# Reshaping a helical minibinder against YabP

The target was the sporulation protein YabP from a Clostridiales bacterium, and the starting design was a minibinder of 65 residues.

Target sequence: MEKNRQGGQSNVVLLAREKLTASGIYEVTGFDEMQIEAKTAQGLLLIRGSGLHIESFDAESGELAMTGRVDGLVYTDREQKRGFLAGLLR

Starting design: SVERALFMLRAYERIYERAVEMREASPGASPEERRAQERGEEQALELVERARRRYEEAIEAERRS

Predicted structure:
């Protein structure tokens, strides 16, 4: 059983609710100006806000940088459901 | 490098694909949500275009070495 490795950590730094950097991002699975959904080493991450903009995503290192007003961050272990966003948006 | 530039291009292409998939899978999206999705898709395309340009530049630079 392959468990968390060095890349098995996901850290998020949010500065002034306008700048976010994150590590351990395997894939961005959803994106618009109100939300970013990403698979991470710590589960599925949903970032909610307004005016969200991806500054960079380094797929090799797993580092994501974004800007925009951040209203919330949610981690969930329930990746098998498509529609995580539908549950949150209702 | 060419390899790194390609990784960036592929990553942004996947982000664009996921933005489109999310829009298509969003039953009952409100007008506000639709606008955010449209702008996100435009952003993603701009990222792809920029990454593609960097990739082409990297290829050309390597050919000159």
């Amino acid at each position: 059983m392959e468990k968390n490795r060095q890349g098995g950590q996901s850290n998020v730094v949010l500065l002034a609710r306008e700048k976010l950097t994150a590590s351990g991002i395997y894939e961005v699975t959803g994106f618009d100006e109100m939300q970013i959904e990403a698979k991470t080493a710590q589960g599925l991450l949903l970032i909610r806000g307004s005016g969200l903009h991806i500054e960079s995503f380094d797929a090799e290192s797993g580092e994501l940088a974004m800007t925009g007003r951040v209203d919330g961050l949610v981690y969930t272990d329930r990746e098998q459901k498509r529609g995580f966003l539908a549950g949150l948006l209702r | 490098s060419v390899e790194r530039a390609l990784f960036m291009l592929r990553a942004y292409e996947r982000i664009y694909e996921r933005a489109v998939e999310m829009r298509e899978a969003s039953p009952g999206a409100s007008p506000e949500e639709r606008r955010a999705q449209e702008r996100g898709e435009e952003q993603a395309l701009e990222l792809v275009e920029r990454a593609r340009r960097r990739y082409e530049e990297a290829i050309e630079a390597e050919r000159r070495s």

Every structure and binding effect described here was predicted by computation, not measured.

The binder laid two helices across a site made mostly of strands and loops. From helix 1, Arg4, Phe7, Met8 and Tyr12 met the target's Phe57 to Glu60 stretch. The binder's Ile15 sat on a hydrophobic patch formed by Val28, Phe31, Ile54 and Phe57. Farther along, its Arg18 paired with the target's Glu27, and its Met22 lay over the surface around Gly30.

From helix 2, Ala36, Gln37 and Arg39 covered the target's Asp32 to Met34 segment, while Gln43 and Leu47 met the strand carrying Ile54.

## Step 1: Phe7Arg and Glu33Arg

The binder's Phe7, in helix 1, rested against the target's Glu60, and its Glu33, in helix 2, grazed the target's Met34. With both changed to arginine, the variant was predicted to be a far stronger binder than the starting design, and both substitutions were carried forward.

Arg7 stayed against Glu60, while Arg33 formed a salt bridge with the target's Asp32 and a hydrogen bond to its Gln35. Positive charge probably suited these acidic surroundings, though neither substitution could be credited alone.

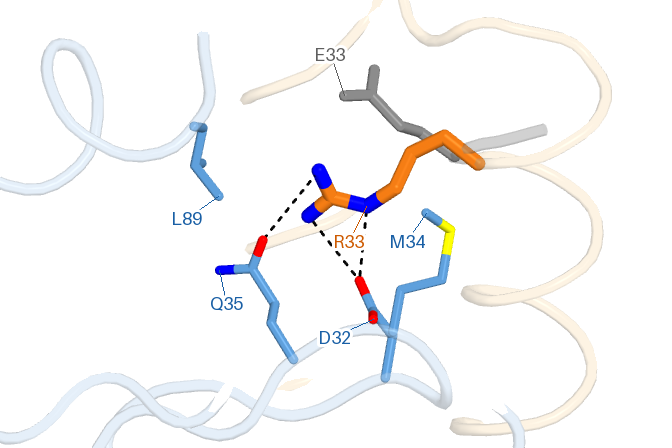
Glu33Arg near the target's Asp32, Met34 and Gln35, with the old side chain gray, the new one orange and target residues blue. Only one of the repeated predictions is pictured each time, with dashes for its possible hydrogen bonds; the discussion ignores those that don't recur across predictions.

## Step 2: Gln43Asn

Gln43, in helix 2, lay against the target's Phe31 and His53 and hydrogen-bonded to the backbone of Leu52 and Ile54. For the shorter asparagine, the computed call was no real difference from the best design so far, so glutamine stayed.

Asn43 kept these contacts except the Leu52 bond. Elsewhere, the binder's Arg4 and Arg50 gained polar contacts, while its Ile15 lost touch with Phe31 and Ile54. The gains and losses may have canceled.

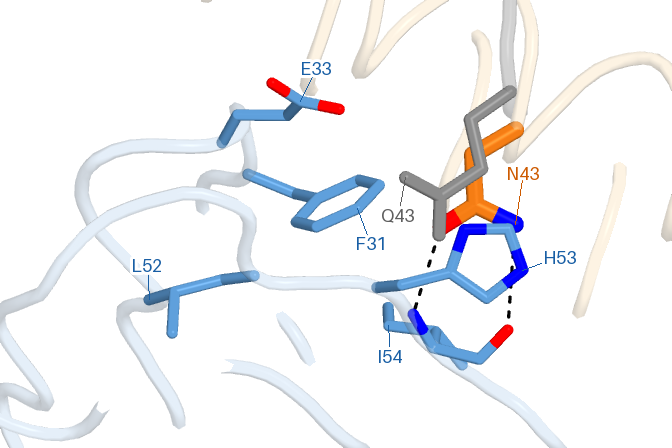
Gln43Asn with the target's Phe31, Leu52, His53 and Ile54.

## Step 3: Tyr12Thr and Gln43Asp

This step put threonine at Tyr12 and aspartate at Gln43. Both old residues hydrogen-bonded to the target's backbone, the first at Phe57 and the second at Leu52 and Ile54. Predicted binding was greatly diminished, and the pair was dropped.

The variant could not be placed reliably on the target, leaving its contacts unknown. Threonine may have been too short, and aspartate lacks the hydrogen-bond donor of an amide, but either change could have been responsible.

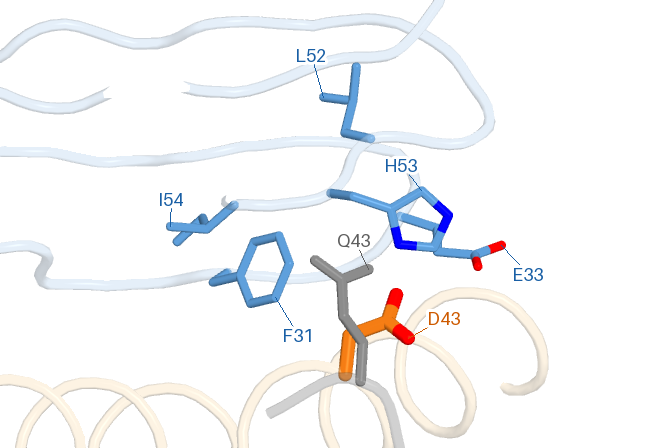
Gln43Asp with the target's Phe31, Leu52, His53 and Ile54.

## Step 4: Leu47Phe and Arg50Lys

In helix 2, Leu47 leaned on the target's Ile54, while Arg50 had no consistent partner. With phenylalanine and lysine in their places, the binder was predicted to underperform the best design so far by a wide margin, and neither was kept.

No dependable binding arrangement emerged. A rigid ring might have fitted poorly against Ile54, although its effect could not be separated from the lysine's.

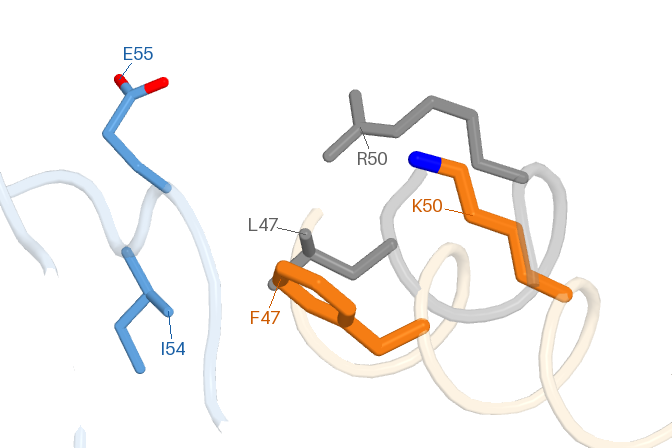
Leu47Phe and Arg50Lys beside the target's Ile54 and Glu55.

## Step 5: Arg18Asn and Arg33Tyr

Arg18 formed a salt bridge with the target's Glu27 and touched Thr29, and Arg33 engaged the target's Asp32 and Gln35. When they became asparagine and tyrosine, predicted binding stayed about level, and the arginines remained.

Asn18 hydrogen-bonded to Glu27 and the Val28 backbone and still touched Thr29. Tyr33 hydrogen-bonded to Asp32 and lay against it and the target's Ala86. Neutral contacts apparently made up for the lost salt bridges.

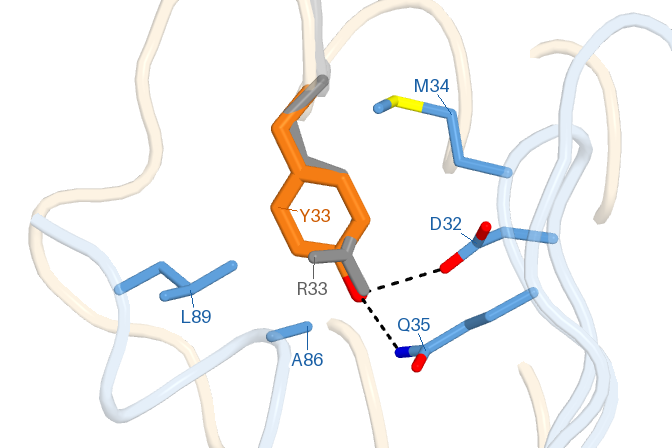
Arg33Tyr with the target's Asp32, Gln35 and Ala86.

## Step 6: Met22Leu

Leucine replaced Met22, which stretched from helix 1 across the target's Gly30, Phe31 and Gln35. Built from the best design so far, this variant was modelled as the weaker binder and set aside.

Leu22 only skimmed Phe31, Asp32 and Gln35. Although leucine is also hydrophobic, its shorter, branched side chain probably could not follow the surface as methionine had.

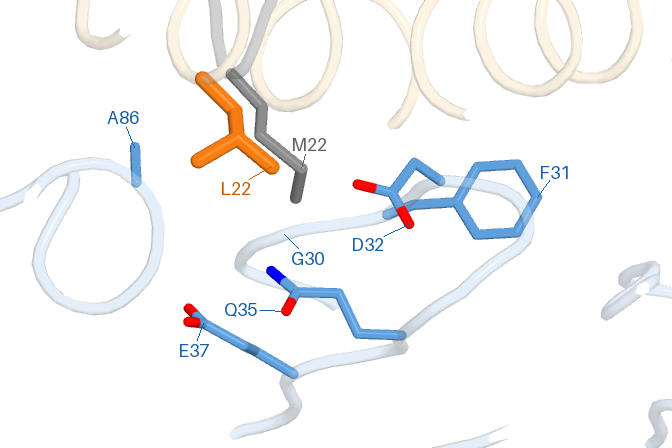
Met22Leu with the target's Gly30, Phe31, Asp32 and Gln35.

## Step 7: Met22Arg

The same methionine, lying over the target's Gly30, Phe31 and Gln35, was next changed to arginine. The predicted verdict was roughly a tie, and Met22 was retained.

Arg22 hydrogen-bonded to the target's Thr29 backbone and made a salt bridge with its Glu37. Taken with the leucine result, this suggested that reach mattered here, whether it was used for packing or for polar contacts.

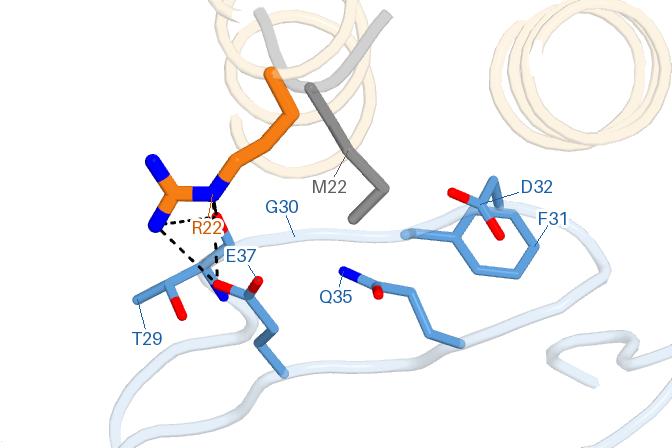
Met22Arg with the target's Thr29, Gly30, Phe31 and Glu37.

## Step 8: Ala11Tyr

Here tyrosine was examined in place of Ala11, a helix 1 residue in faint contact with the target's Phe57 and Ala59. Computed binding was sharply diminished, so alanine stayed.

Tyr11 rested on Ala59, a contact that did not itself explain the drop. Possibly the large ring kept the helix from settling comfortably.

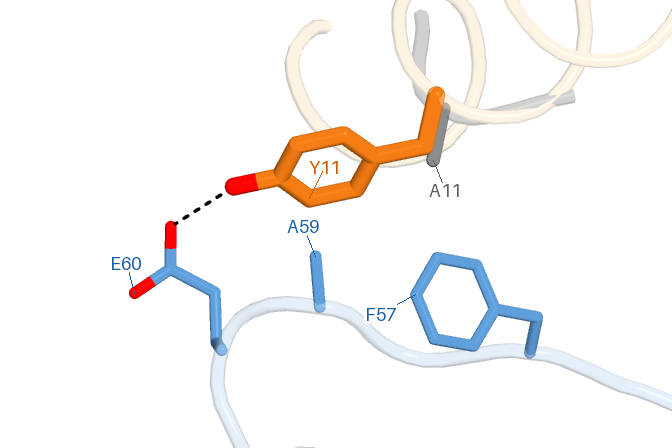
Ala11Tyr beside the target's Phe57, Ala59 and Glu60.

## Step 9: Met8Gln

Met8, in helix 1, lay against the target's Asp58. With glutamine there, the binder was predicted to outperform the best design so far, and Met8Gln was carried forward.

Gln8 kept the Asp58 contact and added hydrogen bonds to the backbone of Phe57 and Ala59. An amide of similar length to methionine likely satisfied backbone groups that the old side chain could not. Among other shifts, the binder's Arg4 paired with the target's Glu60, and its Gln43 bonded to the target's Glu33.

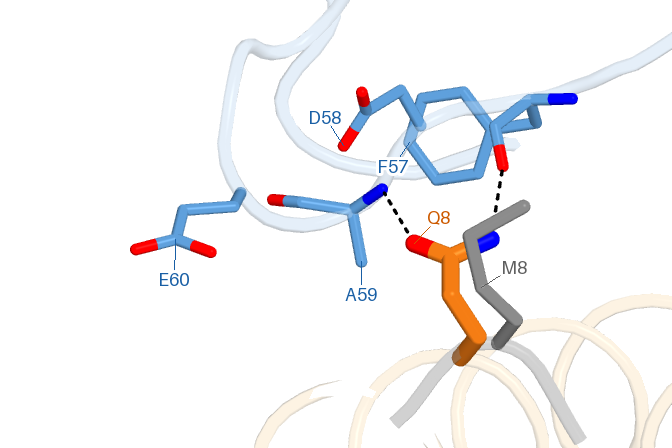
Met8Gln with the target's Phe57, Asp58 and Ala59.

## Step 10: Ala19Asp

Ala19, in helix 1, only brushed the target's Phe31. When it became aspartate, predicted binding fell steeply, and the substitution was discarded.

Asp19 pressed on Phe31 and hydrogen-bonded to its backbone, but the binder's Ile15 lost Ile54 and Phe57, and its Met22 lost Gln35. The new bond probably could not repay the disturbed packing and the cost of putting a charge beside a hydrophobic patch.

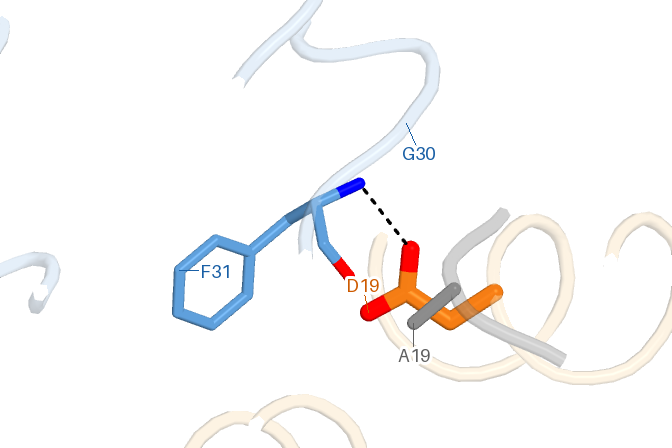
Ala19Asp next to the target's Gly30 and Phe31.

## Step 11: Tyr12Phe and Gln43Trp

Tyr12 lay on the target's Phe57 and bonded to its backbone. Gln43 touched the target's Phe31 and His53 and bonded to Glu33 and the Leu52 and Ile54 backbone. The variant with phenylalanine and tryptophan at these positions was the weaker predicted binder and was not kept.

Lacking a hydroxyl, Phe12 lost the backbone bond and rested on the target's Ser56. Trp43 kept the packing and the Ile54 bond but not the others. Lost hydrogen bonds were a plausible cause, with each substitution's share unresolved.

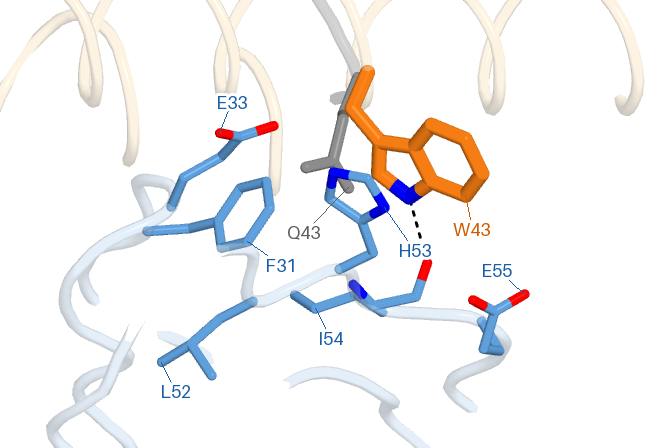
Gln43Trp with the target's Phe31, Glu33, Leu52, His53 and Ile54.

## Step 12: Gln8His

Histidine replaced Gln8, which touched the target's Asp58 and bonded to the backbone on either side of it. The computed call was worse, so glutamine stayed.

His8 made only glancing contact with Asp58, and the backbone bonds disappeared. Histidine can form hydrogen bonds, but its ring presumably could not reproduce the geometry of the flexible amide.

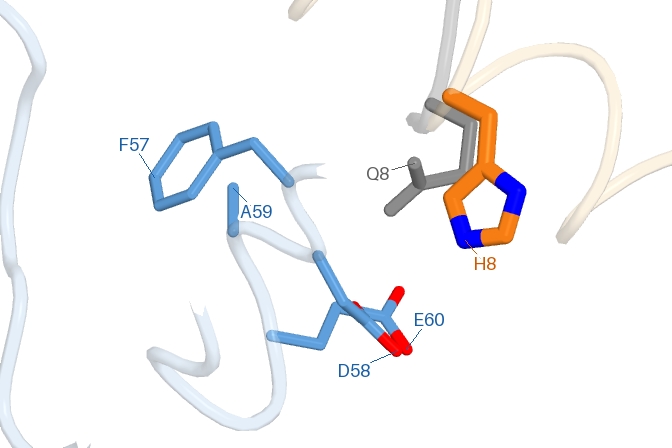
Gln8His with the target's Phe57, Asp58 and Ala59.

## Step 13: Ala36His and Arg39Lys

This step examined histidine at Ala36 and lysine at Arg39, both in helix 2. Ala36 nestled against the target's Glu33 and Met34, sharing a backbone-to-backbone hydrogen bond with Glu33, which Arg39 also touched. Modelled binding was greatly reduced, and both changes were dropped.

Both new residues still met the loop, and His36 hydrogen-bonded to Glu33, but the bond between backbones was gone, as was the binder's Gln43 bond to Leu52. Histidine's bulk may have held the backbones apart, though lysine could have contributed.

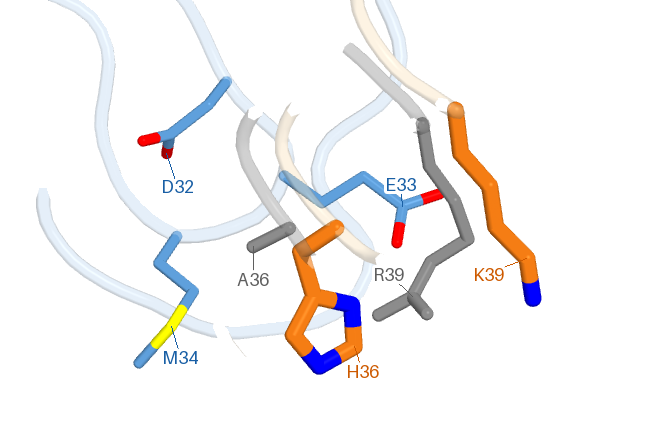
Ala36His and Arg39Lys with the target's Asp32, Glu33 and Met34.

## Step 14: Glu17Arg

Glu17, in helix 1, had no lasting contact with the target. With arginine there, the binder was predicted to perform much like the best design so far, which stayed unchanged.

Arg17 found no stable partner either. Extra positive charge seemed to offer little without an acidic target residue in reach.

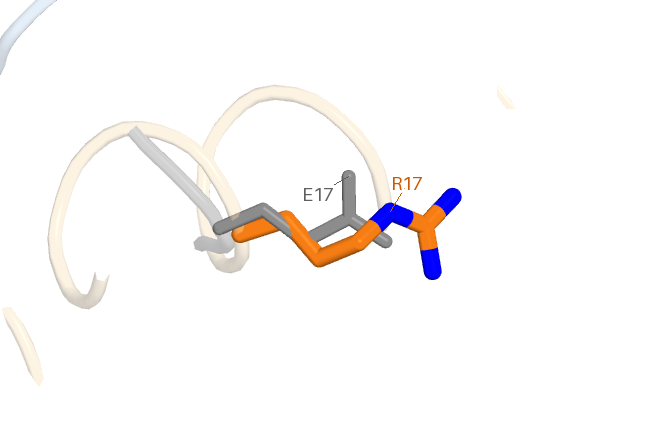
Glu17Arg, with no target residue close enough to be drawn.

## Step 15: Ile15Met

Ile15 sat against the target's Val28, Ile54 and Phe57. On changing it to methionine, predicted binding went down, so isoleucine was retained.

Met15 touched the same residues and Phe31 too, so its contacts did not explain the decline. A more flexible side chain may have cost more to hold in place.

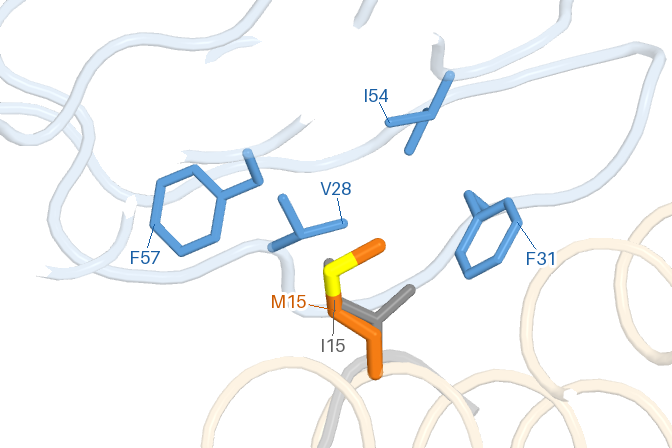
Ile15Met among the target's Val28, Phe31, Ile54 and Phe57.

## Step 16: Gln8Leu

Leucine took the place of Gln8, which lay on the target's Asp58 and bonded to the Phe57 and Ala59 backbone. The resulting variant was expected to be a much weaker binder and was dropped.

Leu8 only grazed Phe57 and Asp58, and its side chain could form no hydrogen bonds. Methionine, histidine and leucine all lacked glutamine's backbone bonds, which pointed to those bonds as its likely advantage.

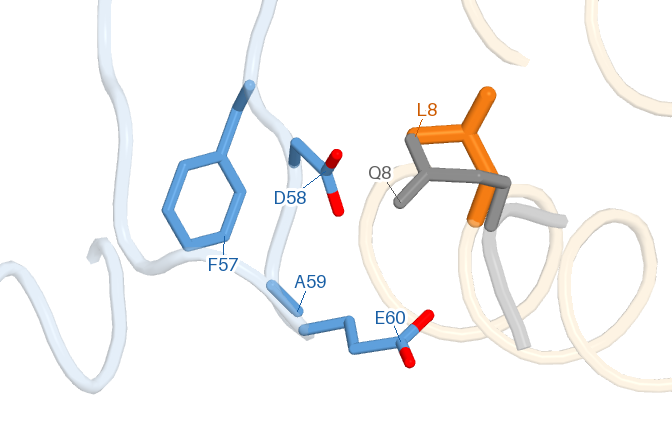
Gln8Leu with the target's Phe57, Asp58 and Ala59.

## Step 17: Gln43Asn

Asparagine was tried again at position 43, now with Gln8 present. Gln43 touched the target's Phe31 and His53 and bonded to its Glu33 and the Leu52 and Ile54 backbone. The computed call was better, and the substitution was kept.

Asn43 lay against Phe31, His53 and Ile54 and retained the Ile54 bond, while the binder's Arg50 gained a bond to the target's Glu55 backbone. Similar contacts had accompanied the tie in step 2, so they did not fully explain the gain. Met8Gln, the only sequence difference between the two settings, may have shifted how the binder sat.

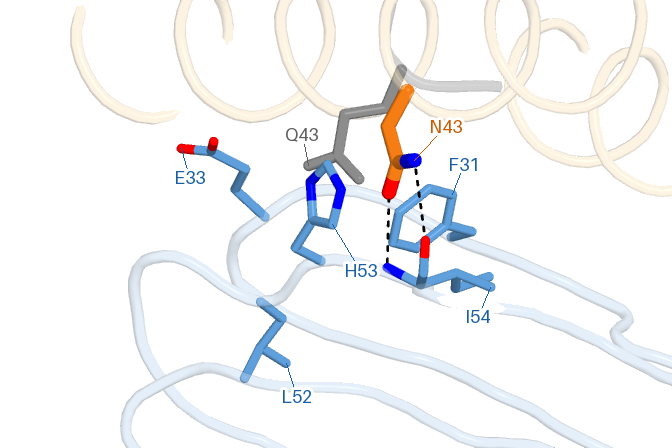
Gln43Asn with the target's Phe31, Glu33, Leu52, His53 and Ile54.

## The resulting design

The best design overall carried Phe7Arg, Met8Gln, Glu33Arg and Gln43Asn. It was predicted to bind far better than the starting design, and its interface was modelled with confidence.

Final design: SVERALRQLRAYERIYERAVEMREASPGASPERRRAQERGEENALELVERARRRYEEAIEAERRS

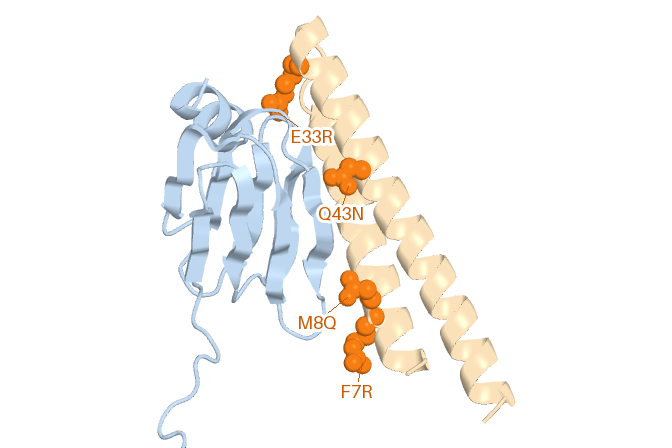
The whole final complex, with the target pale blue, the binder pale orange and side chains that differ from the start as orange spheres.

## What YabP wanted from a binder

The predictions favored side chains that hydrogen-bonded to the target's backbone: the binder's Gln8 and Tyr12 around Phe57, and an amide at position 43 beside Ile54, preferably asparagine once Gln8 was present. They also favored Ile15 on the hydrophobic patch and a long side chain, methionine or arginine, at position 22.

Binder arginines at positions 4, 7, 18 and 33 complemented the target's Glu60, Glu27 and Asp32, although neutral hydrogen-bonding residues at 18 and 33 together did about as well. Positive charge away from the target brought no evident benefit.

The predictions argued against bulk at binder position 11, an acid at 19 and leucine at 8 or 22. They also supported keeping Tyr12, Ala36, Arg39, Leu47 and Arg50, with less certainty because each was changed only as part of a pair.